A binder for large ribosomal subunit protein uL23 faces a site where aliphatic and aromatic side chains lie among lysines and glutamates, spread over helices and loops. The chemical problem is to shield nonpolar surface from water without burying charges or backbone groups that have no partner. All structures and effects on binding described here are computational predictions, not laboratory measurements.

Target sequence: MIREERLLKVILAPHISEKSTVNAEKHNTVVFRVAIDATKAEIKAAVAKLFEVEVESVRTLVSKGKTKRTGGRVGRRSDWKKAYVTLAAGADIDFVGGAE

Starting minibinder, 93 residues: SEEEIIRYYRERLEEAELIYRNFKRLLENDEEERRGSGPGGNILFLLPMLIRLAERNRRRLARASSSPEARRIVREYEEIIEKYKRLLEEVEQ

Structure prediction before any mutation:
């Protein structure tokens, strides 16, 4: 019954790409890799609590895991979920950490 | 008001302490999940962010109030930041 512990397992890593950078600049949207079984409500709560920001909305997309053949084995990598988290106006998440 | 600001940062500190205990419990109970079978990067991603957030909150409180209660909470922020840093060092080994 550990709601805080669940929130720590929801957000796995930032997803940084050319597409995610454009989303951040145009739509105030940050992209995360999240647990495959994470719900939009869990993701919203996790981001709001862990980063102390207001979250306007969350959209999710399941990404297919890459398949790699090595010695006849197939399908070792799992699907993963991508979360597009739109922050409230003026909110920001600093992944690099200001040195200022 | 000053009292509301102090209450806000005290609540954030309590959350940071709870988060720390949950990370410790996860690491103690699921070491293979952390290192060898799981997503691998979650703790290494989250701890640095949590440290920066706690330092930012410590500084904001210190600027907003110099009361004895605010100073005590600032010192507690320093303690939780150090705990997070030690935990991060354990993970990076």
């Amino acid at each position: 019954m550990i709601r805080e512990e669940r929130l720590l397992k929801v957000i796995l890593a930032p997803h940084i790409s050319e597409k995610s950078t454009v989303n951040a600049e145009k739509h105030n949207t940050v992209v995360f890799r999240v647990a495959i079984d994470a719900t939009k409500a869990e993701i919203k709560a996790a981001v709001a609590k862990l980063f102390e920001v207001e979250v306007e909305s969350v959209r999710t997309l399941v990404s297919k895991g890459k398949t790699k053949r090595t010695g006849g084995r197939v399908g070792r990598r799992s699907d993963w979920k991508k979360a597009y988290v739109t922050l409230a106006a003026g909110a920001d998440i600093d992944f690099v950490g200001g040195a200022e | 008001s000053e009292e509301e600001i102090i209450r806000y940062y005290r609540e954030r500190l309590e959350e940071a302490e709870l988060i720390y205990r949950n990370f410790k419990r996860l690491l103690e109970n699921d070491e293979e999940e952390r290192r060898g079978s799981g997503p691998g990067g979650n703790i290494l991603f989250l701890l640095p962010m949590l440290i920066r957030l706690a330092e930012r909150n410590r500084r904001r409180l210190a600027r907003a109030s110099s009361s004895p209660e605010a100073r005590r909470i600032v010192r507690e922020y320093e303690e939780i930041i150090e705990k997070y840093k030690r935990l991060l060092e354990e993970v990076e080994q």

Each candidate carries one binder mutation and is compared with the incumbent, the best design so far. The first incumbent is the starting design, which has no reliable placement on the target.

N42E, in helix 3, gives a poorer predicted binder. A neutral amide becomes a longer, negatively charged side chain, but neither design is placed with confidence, so contacts cannot explain the decline.

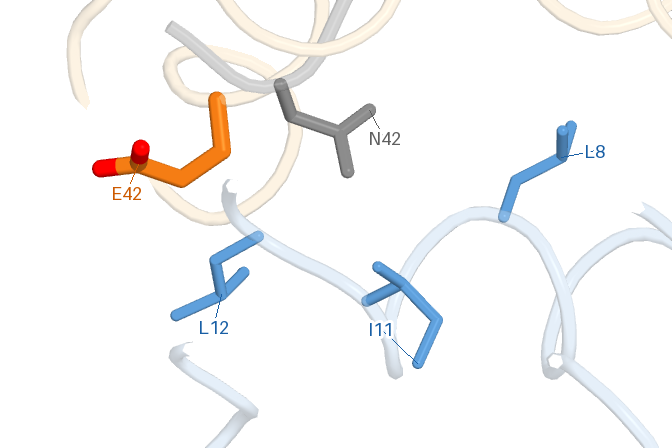
Binder mutation N42E, with the old side chain in gray, the new one in orange and target Leu8, Ile11 and Leu12 in blue. These views use one predicted model apiece and draw its polar contacts as dashes; the text counts only contacts that most of the models share.

N42W, at the same position, also ranks lower than the incumbent. A bulky indole leaves the binding geometry unresolved, as the carboxylate does, and asparagine stays.

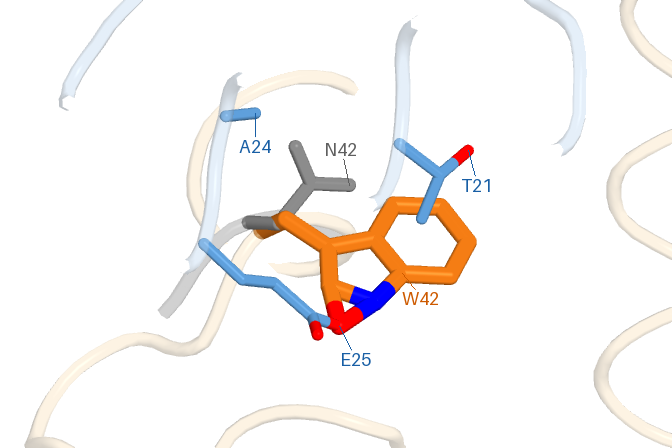
N42W with target Thr21, Ala24 and Glu25, the old binder superimposed on the new pose.

R56V, farther along helix 3, leaves predicted affinity about the same. Trading a long cation for a short, branched hydrocarbon produces no dependable interface, and the mutation is not kept.

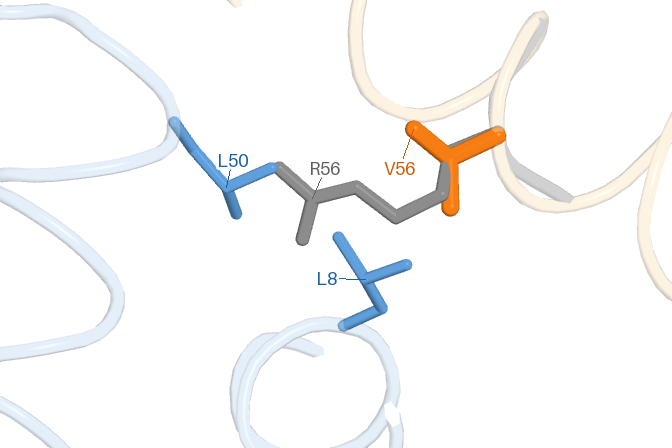
R56V with target Leu8 and Leu50, the old binder superimposed on the new pose.

R35E, in helix 2, is computed to be unfavorable. It reverses a positive charge, but with the placement still uncertain, the penalty cannot be assigned to any target residue.

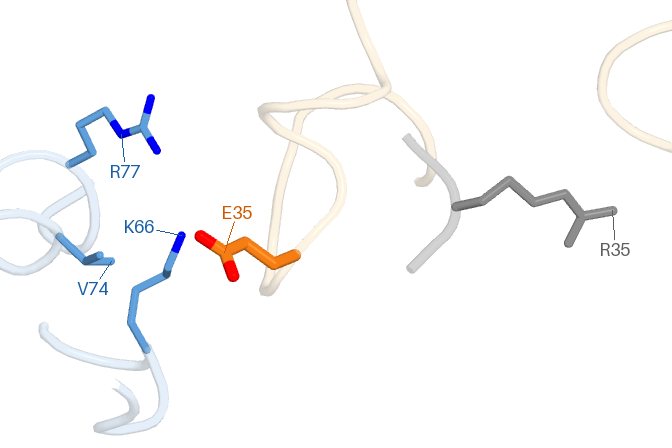
R35E with target Lys66, Val74 and Arg77, the old binder overlaid on the new pose.

With P48E, in helix 3, predicted affinity is lower. Glutamate generally suits a helix better than proline does, yet this candidate still lacks a defined binding mode, and the cause of the loss remains open.

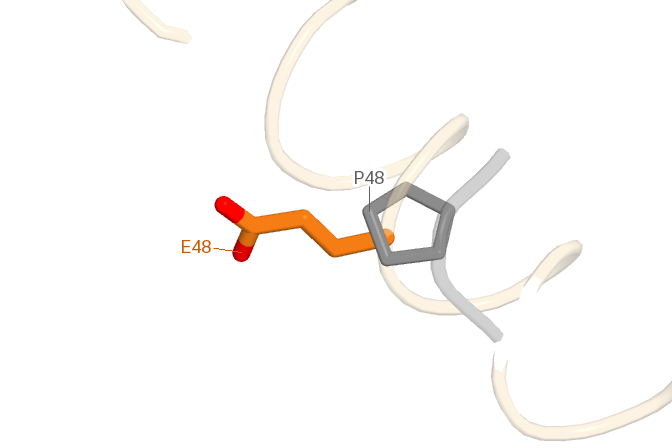
P48E, with no target residue near enough to be drawn.

The R25E candidate, altered in helix 1, is expected to be a weaker binder. Exchanging a guanidinium group for a carboxylate may carry an electrostatic cost, though neither structure offers trustworthy contacts to support that reading.

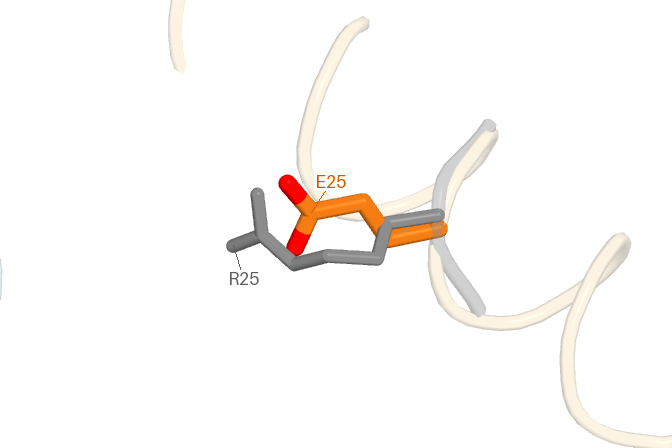
R25E, with the old binder overlaid on the new pose and no target residue within drawing range.

F45L, in helix 3, ranks lower. Leucine preserves hydrophobic character, so the size or flat face of the phenyl ring may matter, but both poses are too uncertain to show how. The starting design remains the incumbent.

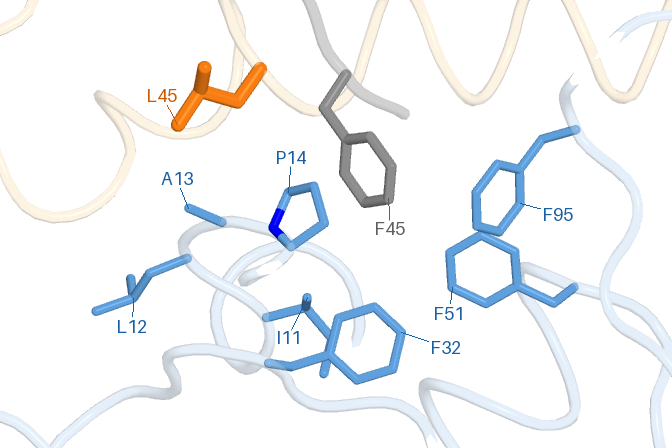
F45L with target Ile11, Leu12, Ala13, Pro14, Phe32, Phe51 and Phe95.

N22A, in helix 1, yields a far better predicted binder. Whereas the Asn22 design has no settled position, the new one docks with Ala22 resting against target Glu4 and Glu5. A methyl group plausibly lets the binder helix approach this target helix closely, without an amide to accommodate or strip of water. The strong helical preference of alanine may also help. This candidate becomes the incumbent.

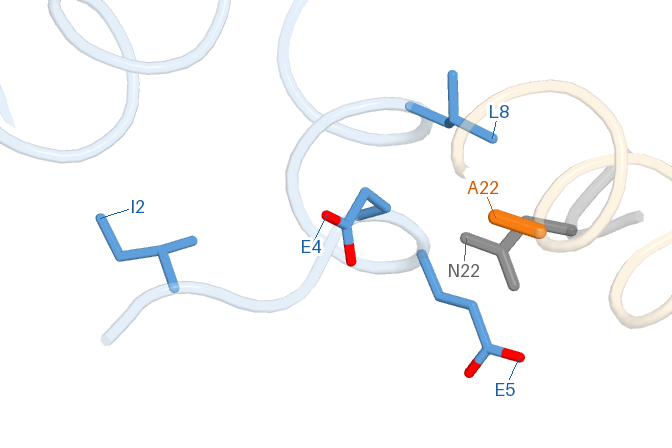
N22A with target Ile2, Glu4, Glu5 and Leu8.

A22K, at that same position, ranks far lower. The packing of Ala22 against target Glu4 and Glu5 gives way to a complex that can no longer be placed reliably. Lysine might seem a natural partner for these glutamates, but both lysine and asparagine fare much worse than alanine, which suggests that space matters more here than charge complementarity. Ala22 is retained.

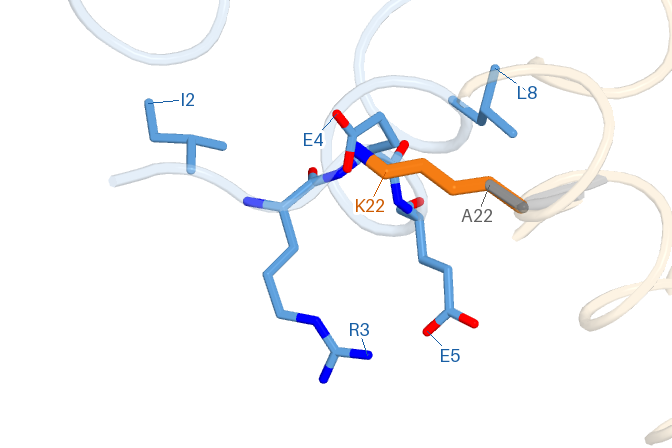
A22K with target Ile2, Arg3, Glu4, Glu5 and Leu8, the variant superimposed on the earlier design's pose.

M49Y, in helix 3, is computed to be roughly neutral. Methionine lies against target Phe51 and Phe95, while tyrosine keeps Phe51 and meets Ile93 and Asp94 in place of Phe95. One set of contacts along this target loop appears to be traded for another of similar worth, and the incumbent keeps Met49.

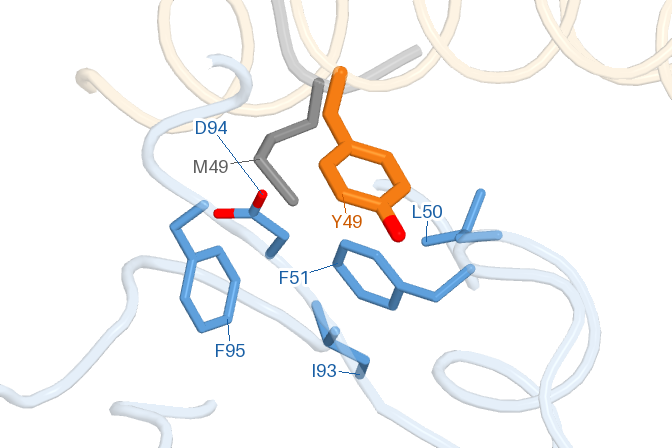
M49Y with target Leu50, Phe51, Ile93, Asp94 and Phe95.

For L50R, also in helix 3, predicted affinity is higher. Binder Leu50 only grazes the target residue that happens to share its name, Leu50. Arginine donates a hydrogen bond to the backbone of that residue and forms a salt bridge with target Glu52. Its reach and charge probably turn an underused position into a polar anchor, enough to outweigh the loss of packing between binder Glu15 and target Lys49. Arg50 is carried forward with Ala22.

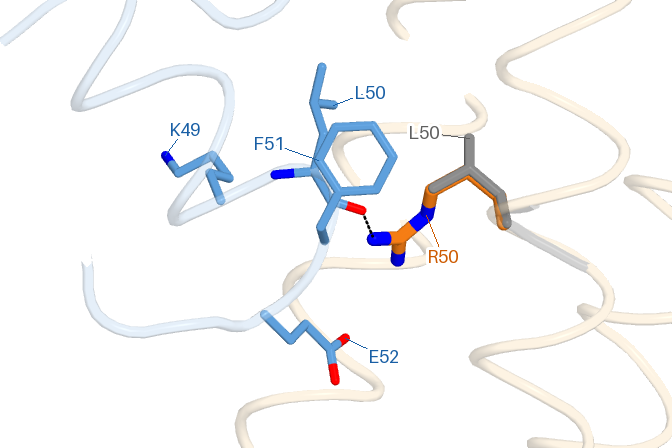
Binder mutation L50R with target Lys49, Leu50, Phe51 and Glu52.

E15R, in helix 1, ranks about level with the incumbent. Glutamate makes only marginal contact with target Lys49, whereas arginine packs against it despite their like charges. Elsewhere, binder Leu46 gains contact with target Phe51 and binder Met49 with target Asp94, while binder Leu26 loses target Glu5 and binder Leu53 loses target Glu52. These shifts seem to cancel, and Glu15 stays.

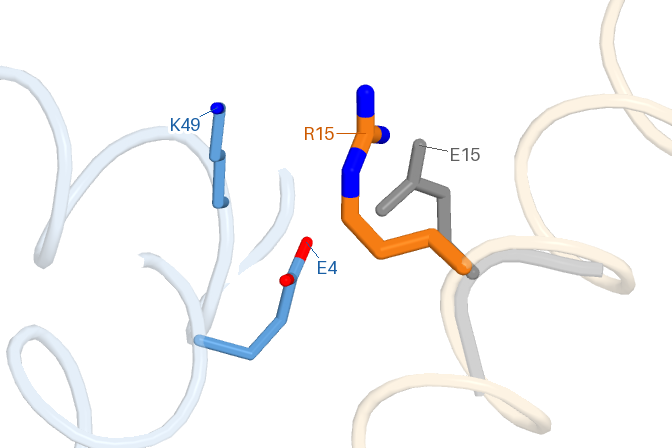
E15R with target Glu4 and Lys49.

E33Y, in helix 2, is computed to be favorable. Glu33 has no persistent contact with the target, but Tyr33 settles against target Lys9, and binder Pro39 now meets the same lysine. An aromatic ring can cover the methylene chain of a lysine while leaving its charged tip in water, which may account for the gain. Tyr33 joins Ala22 and Arg50 in the incumbent.

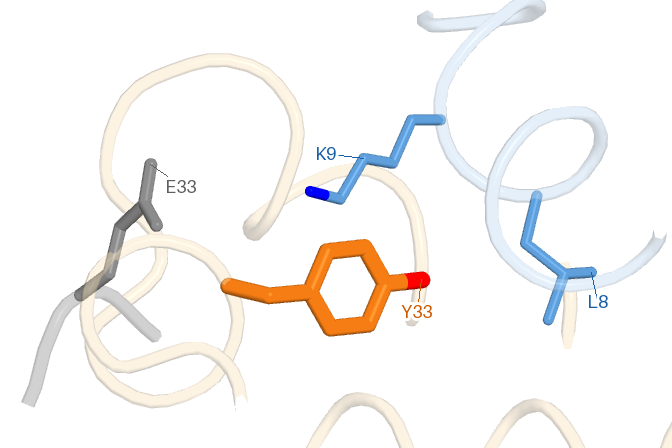
E33Y with target Leu8 and Lys9, the old binder overlaid on the new pose.

The N42Y candidate, altered in helix 3, is a poorer predicted binder. In the incumbent, Asn42 hydrogen-bonds to the backbone of target Leu8 and Ile11 and touches Leu12. Tyrosine lies against target Leu12 and Ala13 but gives up those bonds. Other binder residues adjust: Tyr33 gains a hydrogen bond to the target Leu8 backbone, Leu46 exchanges target Leu8 for Phe51, Phe45 loses target Ala13, and Arg52 loses its bond to the target Phe95 backbone. Since glutamate and tryptophan also rank lower in the starting background, a reasonable inference is that a compact amide fits this stretch of backbone better than larger groups do. Asn42 is kept.

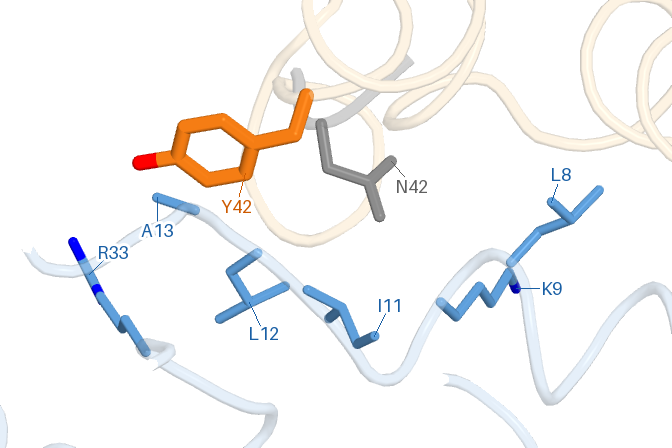
N42Y with target Leu8, Lys9, Ile11, Leu12, Ala13 and Arg33.

L26Y, in helix 1, is expected to give a weaker binder. Leucine sits against target Glu5 and Leu8, whereas tyrosine contacts Lys9 instead, and binder Tyr33 and Pro39 both lose their hold on that lysine. The larger ring apparently abandons useful packing to compete for a surface that is already covered. Leu26 remains.

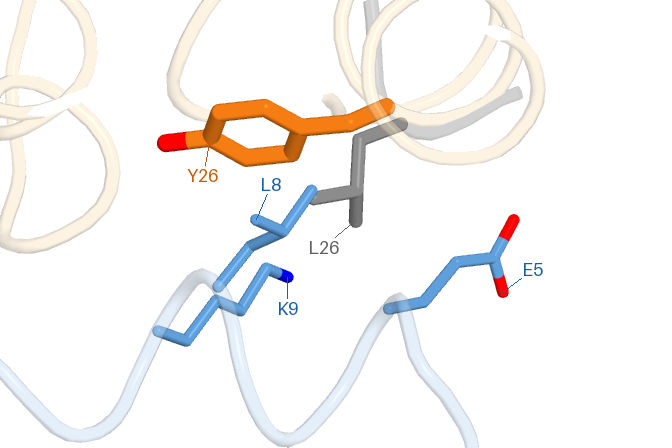
L26Y with target Glu5, Leu8 and Lys9.

With L53T, in helix 3, predicted affinity is essentially unchanged. Leucine touches target Phe51 and Glu52, and the shorter threonine reaches only Glu52. Binder Phe45 meanwhile picks up target Phe32, which may compensate. The mutation is not carried forward.

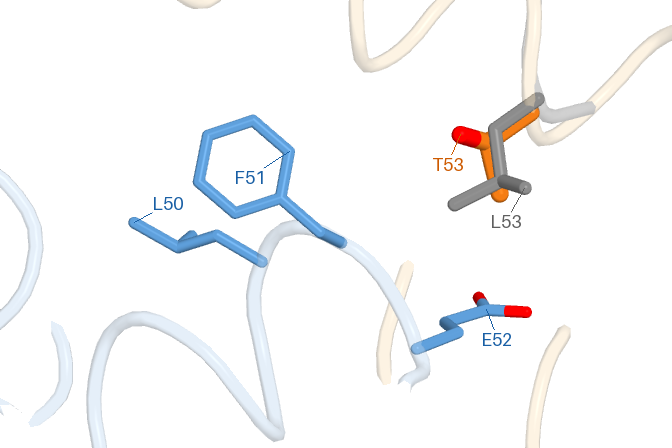
L53T with target Leu50, Phe51 and Glu52.

The best design overall combines N22A, L50R and E33Y. It ranks far higher than the starting design, and its interface is predicted with confidence.

Final sequence: SEEEIIRYYRERLEEAELIYRAFKRLLENDEEYRRGSGPGGNILFLLPMRIRLAERNRRRLARASSSPEARRIVREYEEIIEKYKRLLEEVEQ

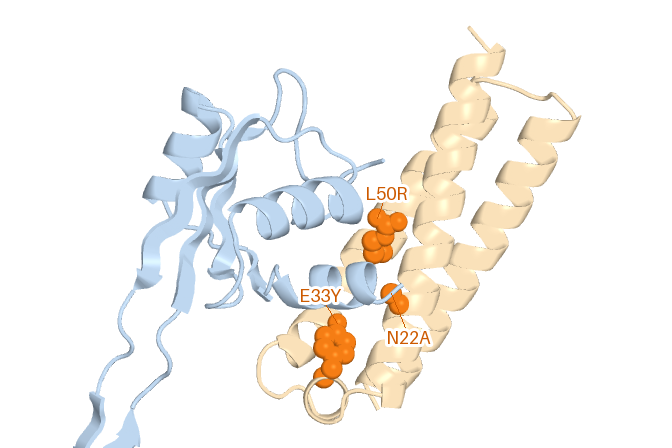
The whole final complex, with the target in pale blue, the binder in pale orange and the side chains changed by N22A, E33Y and L50R as orange spheres.

Against this target, the predictions favor a close helix contact beside a nonpolar center. The largest effect belongs to binder position 22, where a small alanine fits against target Glu4. In the center, binder Phe45 covers target Ala13, Pro14, Phe51 and Phe95, a breadth that may explain why leucine serves less well. Binder Met49 shares those phenylalanines, while binder Ile19, Phe23, Leu26 and Leu46 together cover target Leu8 and Leu50.

Around this center, the predictions favor side chains with specific partners. Binder Asn42 supplies a compact amide for the target backbone at Leu8 and Ile11, binder Arg50 a long cation for target Glu52 and the Leu50 backbone, and binder Arg52 a donor for the target Phe95 backbone. Target Lys9 receives an aromatic ring from binder Tyr33 and a salt bridge from binder Asp30. Binder Arg25 pairs with target Glu5, consistent with the computed cost of reversing its charge.

Binder positions 15, 49, 53 and 56 tolerate the substitutions tried without benefiting from them. The predictions argue most strongly against asparagine or lysine at position 22, and also against glutamate or large aromatics at 42, tyrosine at 26, leucine at 45, and glutamate at 25, 35 or 48, although the evidence at those last four positions comes only from designs whose placement is uncertain.